A nanobody on the glycine turn of a YbaB/EbfC family protein

Four glycines in a row are the oddest feature of the surface we looked at. They sit in a loop of the target, a YbaB/EbfC family nucleoid-associated protein from Streptomyces, and having no side chains, they offer a binder little except backbone and a shallow surface to rest against. Everything here about structure and binding came out of computation; none of it was measured at the bench.

The binder was a nanobody, a single antibody domain that reaches its target mostly through three loops, CDR1, CDR2 and CDR3. Residues in both chains are counted straight along the sequence, not by an antibody numbering scheme.

The target chain: MPERESVDFTSLAVQAQQMQDRLSEVQADMAAVEAVGHGGGGLVTATVSGEGRLVALRMDPSVIDPADPETLTDMIIAAVDGAHLAVAKERLKHMTDVTDSIGGIVDRLHRSTSDAGPGVTPVFPSRRERPSAARPTRRQR

The starting nanobody: QVQLQESGGGLVQAGGSLRLSCAASGSIVSKRPITWYRQAPGKQREWVATMRKSGETLYASSVEGRFTLSRDNAKNTVYLQMNSLKPEDTAVYYCNLVGPGRDYWGQGTQVTVSS

Folding the sequences together gives this model.
């Protein structure tokens, strides 16, 4: 193991990978979000995905009136708009979770680099070179 | 904009009758369907009846034959005549109108049917 010039880049690389994995998970979660909107009091429902696709549209037969297509169109638009608003709300919730998760990772990174201070190297599988024959490994904190 | 006001709820014994009113602000009642819903405590909102723009009426099977819709275009009001009421008709009743870009709802009126 390179000695003191090893700034613990292995630990930083692992933590950076954890952050990247976390961000990928959140992005997948946001894309997989689905939410339902309602029109006509629930007689029309629409489901929209986090990618913005209309995934489902369901309507009660009572709203299907050939003499009044405009009301059905308004019900559909209301349901789709409501679904998009609900998806936006769920995506905002996930963005808040990302902010909290990033803060936790930054705090761990801060703690890891700070705790590596005077005389204690975090124990990694990479410190195998020169055994200390009765040598103190350092003061412990 | 459209405002809806339900009225006519109350306490009634089983077998009794009530007439609910849904008064709308503006002259939109004959231009759009008016729909009645009800919601009992702890249950999902349930469709009850629809007055179509044409005046055609549709009813849920649970109320057909007992409930009757009518409208008075001069008063901009739809009525729900509820006869032969049963305890399972107990709920808050809401009227709904769908306009461009939004649904309009009233505040609801409580109907309680005692056995």
């Amino acid at each position: 193991m390179p000695e003191r010039e090893s700034v613990d880049f292995t630990s930083l690389a692992v933590q950076a990978q954890q952050m990247q994995d976390r961000l990928s998970e959140v992005q997948a979660d946001m894309a997989a979000v689905e939410a339902v909107g309602h029109g006509g009091g629930g007689l029309v429902t629409a489901t929209v995905s986090g990618e913005g696709r209309l995934v489902a549209l369901r309507m009660d037969p009572s709203v299907i009136d050939p003499a009044d297509p405009e009301t059905l169109t308004d019900m559909i638009i209301a349901a789709v708009d409501g679904a998009h608003l609900a998806v936006a709300k769920e995506r905002l919730k996930h963005m808040t979770d990302v902010t909290d998760s990033i803060g936790g990772i930054v705090d761990r990174l801060h703690r890891s680099t700070s705790d590596a201070g005077p005389g204690v190297t975090p124990v990694f599988p990479s410190r195998r070179e020169r055994p200390s024959a009765a040598r103190p490994t350092r003061r412990q904190r | 904009q459209v405002q809806l006001q339900e009225s006519g709820g109350g306490l009634v014994q089983a077998g009794g009758s009530l007439r609910l009113s849904c008064a709308a602000s503006g002259s939109i009642v004959s231009k759009r369907p008016i729909t009645w819903y009800r919601q009992a405590p702890g249950k999902q909102r349930e469709w009850v009846a629809t007055m179509r723009k044409s005046g055609e009426t549709l009813y849920a099977s649970s109320v057909e034959g007992r409930f009757t819709l009518s409208r008075d275009n001069a008063k901009n009001t739809v009525y729900l005549q509820m006869n032969s009421l049963k305890p399972e008709d107990t709920a808050v009743y809401y009227c709904n109108l769908v306009g461009p870009g939004r649904d309009y709802w009233g505040q609801g009126t409580q109907v309680t049917v005692s056995s």

The glycines are the target's G39 to G42. Beside them lay L43 on a strand, S62, I64 and D65 around the start of a helix, and a second helical stretch carrying E70, T71, D74, M75 and A78. The site therefore mixed bare backbone, a few greasy patches and several acids.

In the starting model, each binder loop had its own share. From CDR1, R32 formed a salt bridge with the target's D74 and P33 rested on T71. From CDR2, R52 hydrogen-bonded to the backbone of S62 and I64 and lay against D65, K53 paired with D68, and L58 covered S62. From CDR3, V98 sat on D74 and M75, while D103 hydrogen-bonded to the backbone of G40 and G41. The framework residues Y37, W47 and W105 filled in around the glycines and L43. Each trial changed the best design so far, which I'll call the parent.

Trial 1 was P33R, in CDR1. It was a far poorer predicted binder than the parent, so the starting design stayed. P33 had been resting on the target's T71. With arginine there, the model no longer placed the nanobody reliably on the site. A likely reason is size: a long, charged side chain had to fit where a compact, nonpolar one had been.

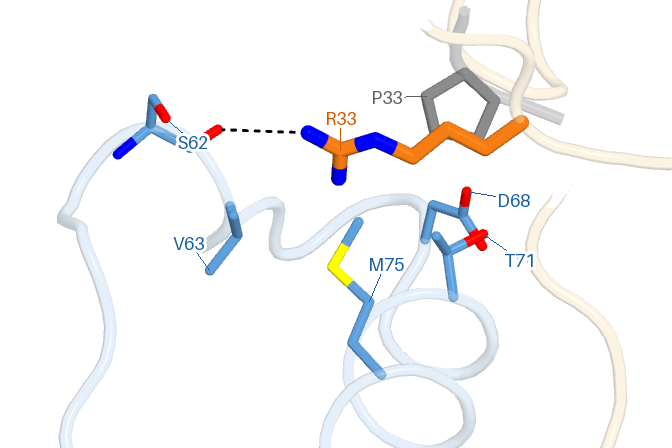
P33R at the target's S62, V63, D68, T71 and M75, with the old side chain in gray, the new one in orange and the target's residues in blue. The close-ups each come from a single predicted structure, whose polar contacts are dashed; only those that persist from model to model count as bonds in the text.

Trial 2 was T35V, also in CDR1. In silico it came out level with the parent, and the parent was kept. T35 had made only slight contact with the target's L43, and V35 made no lasting contact at all. Elsewhere the binder's R32 picked up a salt bridge with E70, while D103 lost its hydrogen bond to the backbone of G41. With so little riding on this side chain, a neutral result was perhaps to be expected.

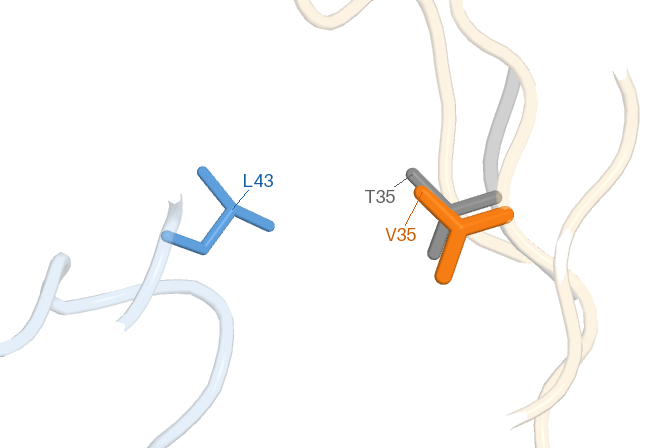
T35V beside the target's L43.

Trial 3 paired two CDR2 substitutions, R52F and L58D. Together they were expected to hurt badly, and the parent stayed. R52 had been hydrogen-bonding to the backbone of the target's S62 and I64 and lying against D65; L58 had covered S62. Neither new side chain could be placed dependably. Phenylalanine cannot replace arginine's charge or hydrogen bonds, and aspartate puts a charge where a greasy side chain had been, but the pair can't tell us which change did the damage.

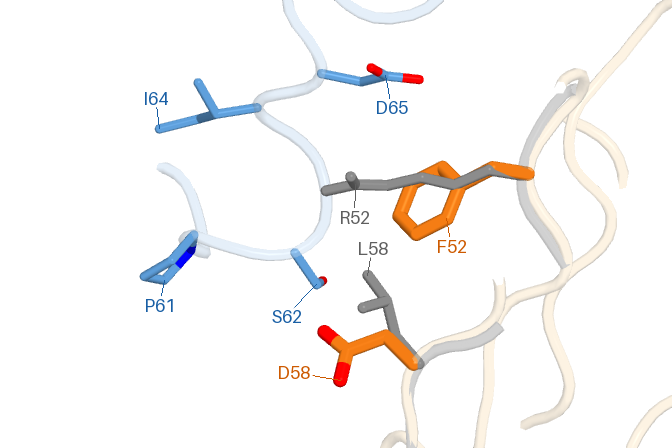
R52F and L58D laid onto the earlier design's pose, near the target's P61, S62, I64 and D65.

Trial 4 was D103Y, in CDR3. It underperformed the parent in silico by a wide margin and was not carried forward. D103 had been the binder's polar hold on the glycine turn, through hydrogen bonds to the backbone of G40 and G41. Y103 gave no dependable placement. Tyrosine is much bulkier and has no negative charge, so either loss of the acid or crowding could lie behind the drop.

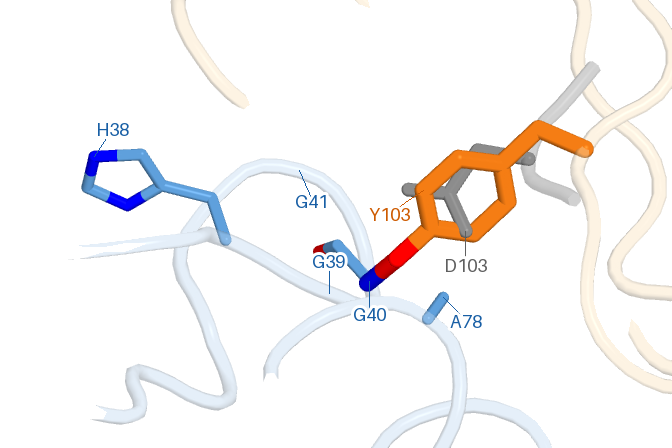
D103Y near the target's H38, G39, G40, G41 and A78.

Trial 5 combined L58I in CDR2 with D103H in CDR3. This was again a far poorer predicted binder, and the parent held. L58 had been sitting on the target's S62, and D103 had been bonded to the glycine backbone; the model gave no trustworthy position for either replacement. Histidine is larger than aspartate and lacks its acid group, which may have mattered, though the isoleucine came along with it and blame can't be assigned.

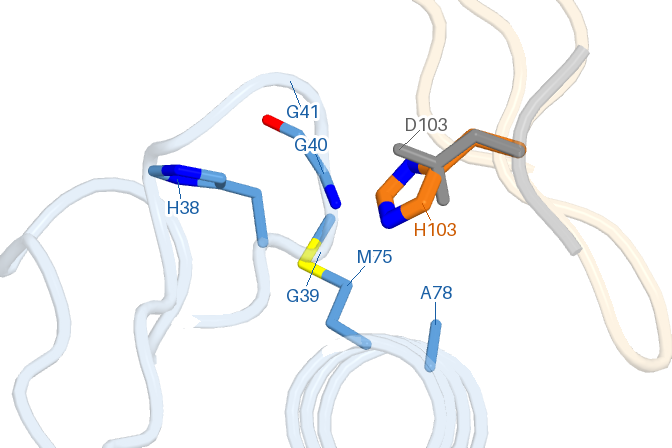
D103H laid onto the earlier design's pose, near the target's H38, G39, G40, G41, M75 and A78.

Trial 6 was K53Y, in CDR2. It was a poorer predicted binder, and the parent was retained. K53 had formed a salt bridge with the target's D68 and lay against it. Y53 found no stable partner, and the whole nanobody shifted on the surface. R32 did gain a salt bridge with E70, but that did not rescue the design. The simplest inference is charge: tyrosine is neutral and cannot pair with an acid as lysine does.

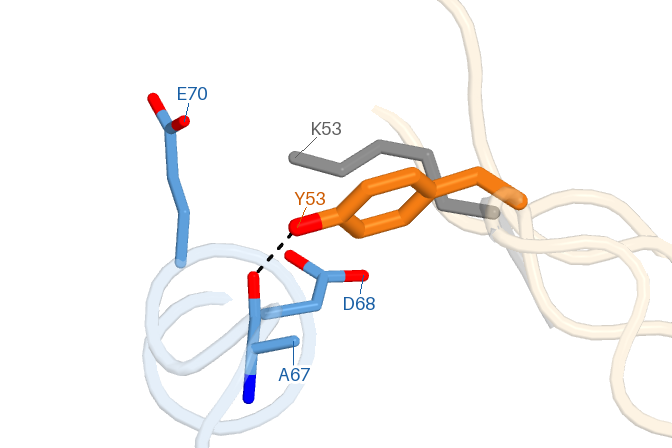
K53Y near the target's A67, D68 and E70.

Trial 7 was N96M, in CDR3. It outperformed the parent in silico and became the new parent. N96 had only grazed the target's G40 and G41, whereas M96 settled onto G40. Around it, R32 gained a salt bridge with E70, V98 reached T71 and D103 closed up against G40, while K53 lost its salt bridge with D68 but stayed in contact. A greasy side chain probably suits the bare glycine surface better than a polar amide that had no firm partner there.

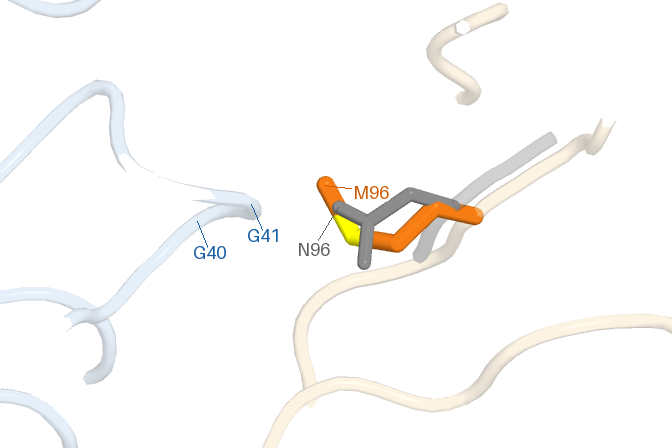
N96M at the target's G40 and G41.

Trial 8 joined K53V in CDR2 with V98N in CDR3. The double variant was expected to hurt, and the N96M design remained the parent. K53 had been lying against the target's D68, and V53 merely grazed it. V98 had covered T71, D74 and M75, and N98 kept T71 and M75 but lost D74. Both swaps ran against the local chemistry, one removing a positive charge near an acid and the other putting a polar group by a methionine, but they weren't tested separately.

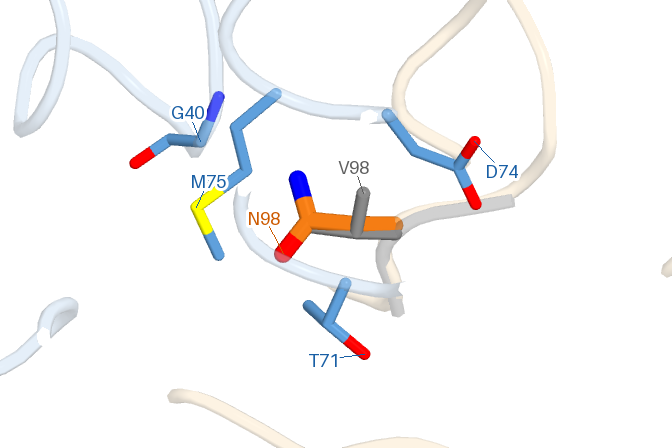
V98N near the target's G40, T71, D74 and M75.

Trial 9 was G99F, in CDR3. It was a poorer predicted binder than the parent and was dropped. G99 had made slight contact with the target's D74, and the much larger F99 did no better, although its neighbor P100 now touched D74. An aromatic ring has no charge to offer an aspartate, which may be part of the story; the contacts alone don't account for the loss.

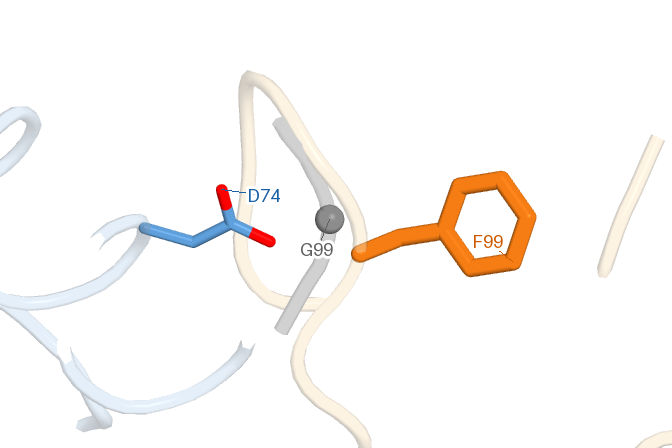
G99F beside the target's D74.

Trial 10 was P100Y, the next residue along CDR3. Here the variant was expected to help, and it took over as parent. Oddly, the side chain itself changed little at the interface: P100 had brushed the target's D74, and so did Y100. The difference showed next door, where the backbone of the binder's G101 gained hydrogen bonds to D74 and to the backbone of A78, while V98 gave up T71. Those new backbone bonds may explain the gain better than anything the tyrosine ring touched.

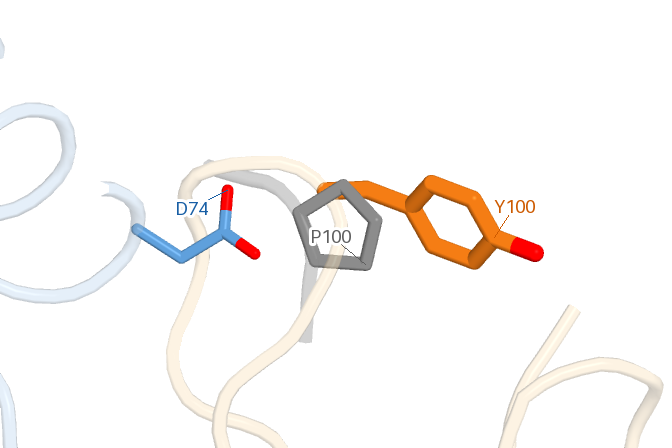
P100Y beside the target's D74.

Trial 11 was V98P, in CDR3. It underperformed the parent in silico, and the parent stayed. V98 had covered the target's D74 and M75, and P98 covered T71 and M75 instead. W47 gained contact with S62, and K53 regained its salt bridge with D68. Against that, G101 lost both of its backbone hydrogen bonds, to D74 and to A78. Since proline is also nonpolar, greasiness was hardly the issue; the lost backbone bonds are the likelier cause.

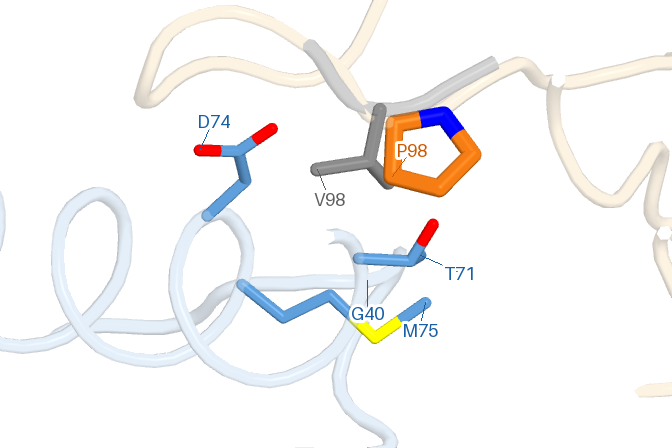
V98P near the target's G40, T71, D74 and M75.

Trial 12 paired R52S in CDR2 with M96Y in CDR3. The result was a far poorer predicted binder, and nothing was carried forward. R52 had been bonded to the backbone of the target's S62 and lying against D65, and M96 had been resting on G40. Neither replacement could be placed with any assurance. Serine is short and uncharged beside arginine, and tyrosine is bulkier than methionine, so either might have contributed, but the trial doesn't separate them.

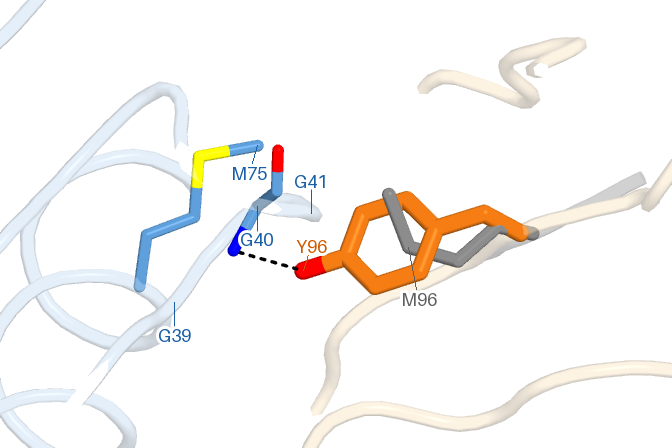
M96Y near the target's G39, G40, G41 and M75.

Trial 13 put L58I together with D103N. It too was expected to hurt badly, and the parent held. I58 lost the steady contact that L58 had made with the target's S62. N103, interestingly, still hydrogen-bonded to the glycine turn, now to the backbone of H38 and G40 in place of G40 and G41, and it still touched G39. Asparagine is close to aspartate in size but carries no charge, so the missing charge may have counted. The contacts don't settle how much belonged to each substitution.

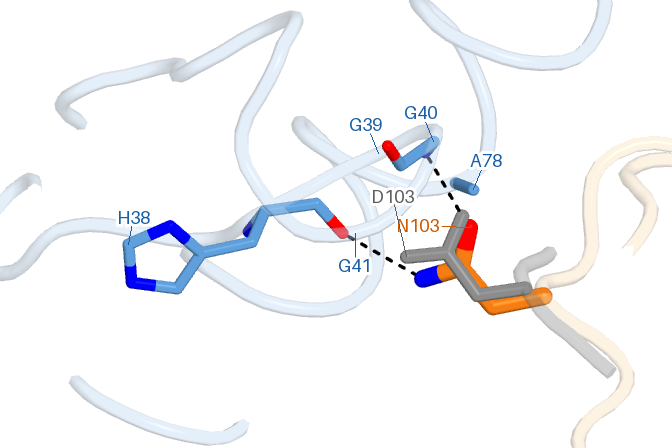
D103N in its new pose, with the old binder laid over it, near the target's H38, G39, G40, G41 and A78.

Trial 14 changed two CDR3 residues, M96L and G99T. The pair was a better predicted binder than its parent and was carried forward. L96 rested on the target's G40 just as M96 had, and T99 made the same slight contact with D74 as G99. The listed contacts, then, don't explain the improvement. Leucine kept the greasy character at position 96, and threonine added a small polar group near an acid, but which of them helped remains open.

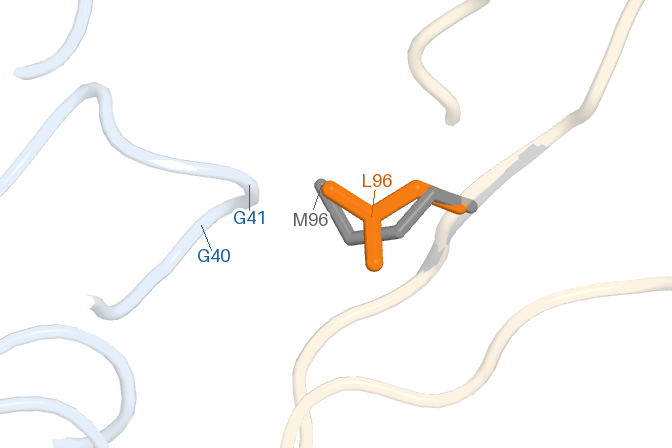
M96L at the target's G40 and G41.

Trial 15 was R32K, in CDR1. It matched the parent in silico, near enough, and the parent was kept. R32 had formed salt bridges with the target's E70 and D74, while K32 only skimmed E70, T71 and D74. On contacts alone one would have expected a cost. Lysine keeps the positive charge, though, and a positive charge near two acids may be most of what this position supplies.

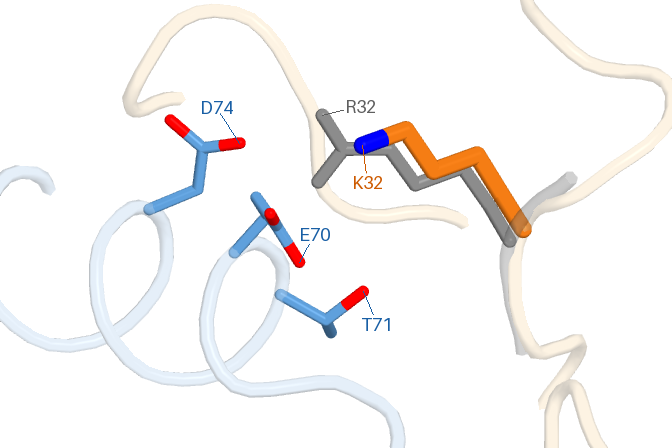
R32K near the target's E70, T71 and D74.

Trial 16 was R52F, this time with no partner. It was a far poorer predicted binder, and the parent stayed. R52 had been hydrogen-bonding to the backbone of the target's S62 and lying against D65; F52 just grazed S62. The nanobody shifted, and L58 lost its own contact with S62. An uncharged aromatic ring can't make arginine's hydrogen bonds or answer the charge on D65, which fits the size of the drop.

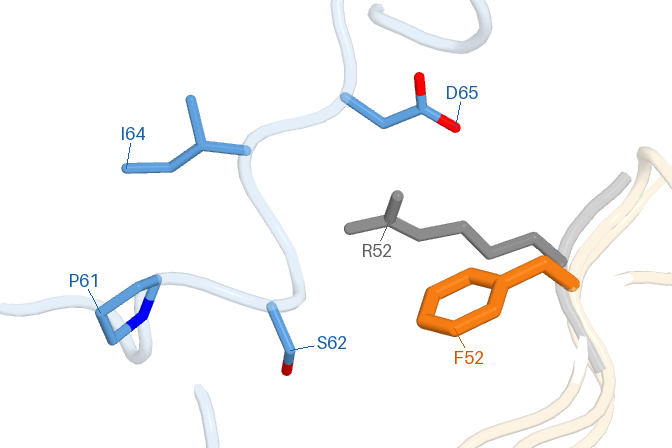
R52F near the target's P61, S62, I64 and D65.

Trial 17 combined R32K with Y100L. The pair performed about as well as the parent in silico, so no change was made. K32 again made only slight contact with the target's E70, T71 and D74 where R32 had formed salt bridges. Y100 had touched D74 lightly, and L100 hydrogen-bonded to it through its backbone. That such a bond doesn't depend on the side chain's identity may help explain why losing the aromatic ring cost so little.

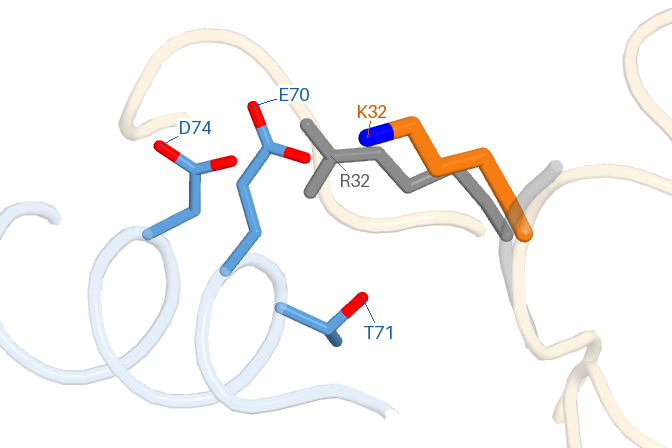
R32K near the target's E70, T71 and D74.

Trial 18 was L96V, in CDR3. It was expected to hurt badly, and the parent stood. L96 had rested on the target's G40, whereas V96 only skimmed G40 and G41. Y37 moved onto G40 and W47 onto L43, yet those gains didn't compensate. Valine is greasy too, but shorter, so reach seems the likeliest difference.

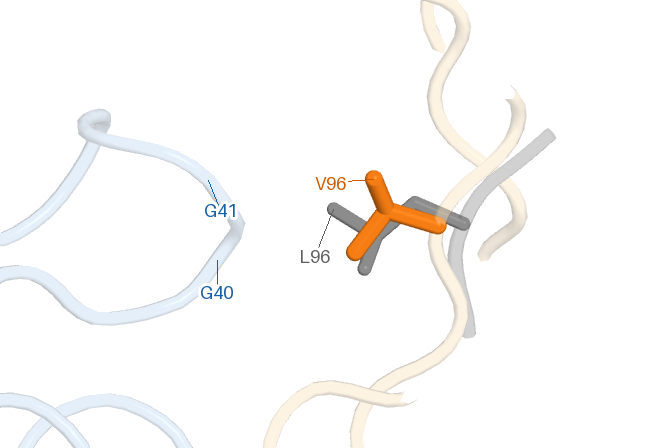
L96V at the target's G40 and G41.

That left the design from trial 14 as the best overall. It differed from the start at three CDR3 positions, N96L, G99T and P100Y, and was predicted to bind far better than the starting nanobody.

The best design: QVQLQESGGGLVQAGGSLRLSCAASGSIVSKRPITWYRQAPGKQREWVATMRKSGETLYASSVEGRFTLSRDNAKNTVYLQMNSLKPEDTAVYYCLLVTYGRDYWGQGTQVTVSS

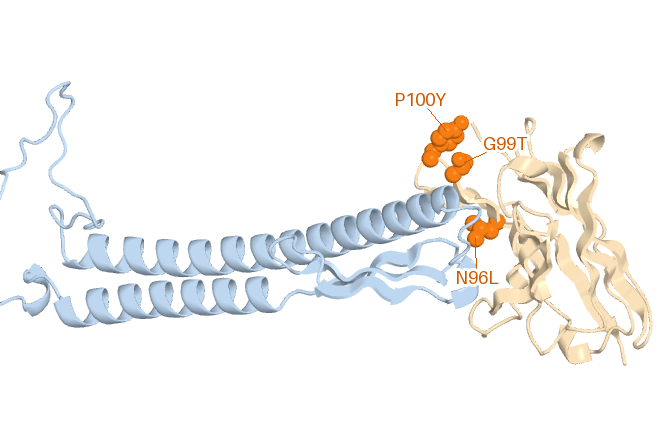
The whole final complex, target in pale blue and binder in pale orange, with the side chains that differ from the start shown as orange spheres.

So what does this target want from a binder? The predictions favor a greasy side chain with some reach at position 96, to lie on G40 of the glycine turn: methionine improved on asparagine, leucine held the same contact, and valine fell well short. They favor keeping aspartate at 103, bonded to the glycine backbone. Tyrosine alone was costly there; histidine and asparagine also did badly, though always alongside L58I.

In CDR2 they favor arginine at 52, by S62 and D65, where phenylalanine failed even alone. They also favor lysine at 53, facing D68: tyrosine was worse alone, and valine was worse in a pair. Leucine at 58 looks worth keeping over S62, with more doubt, since it was never changed by itself.

In CDR1, compact P33 suits the spot on T71, and a positive charge at 32 suits E70 and D74, whether arginine or lysine. Position 35 was tolerant of valine.

In the rest of CDR3, V98 is best left alone, and the backbone of G101 deserves protection, since its bonds to D74 and A78 appeared with one gain and vanished with one loss. Tyrosine served well at 100, though leucine with R32K did about as well. At 99, phenylalanine is one to avoid, while threonine came in only with M96L, so its own worth is unknown.

One caution covers all of this. R32 gained its salt bridge with E70 in a neutral trial, a losing one and a winning one. A single new contact, however attractive, didn't predict how a design would fare.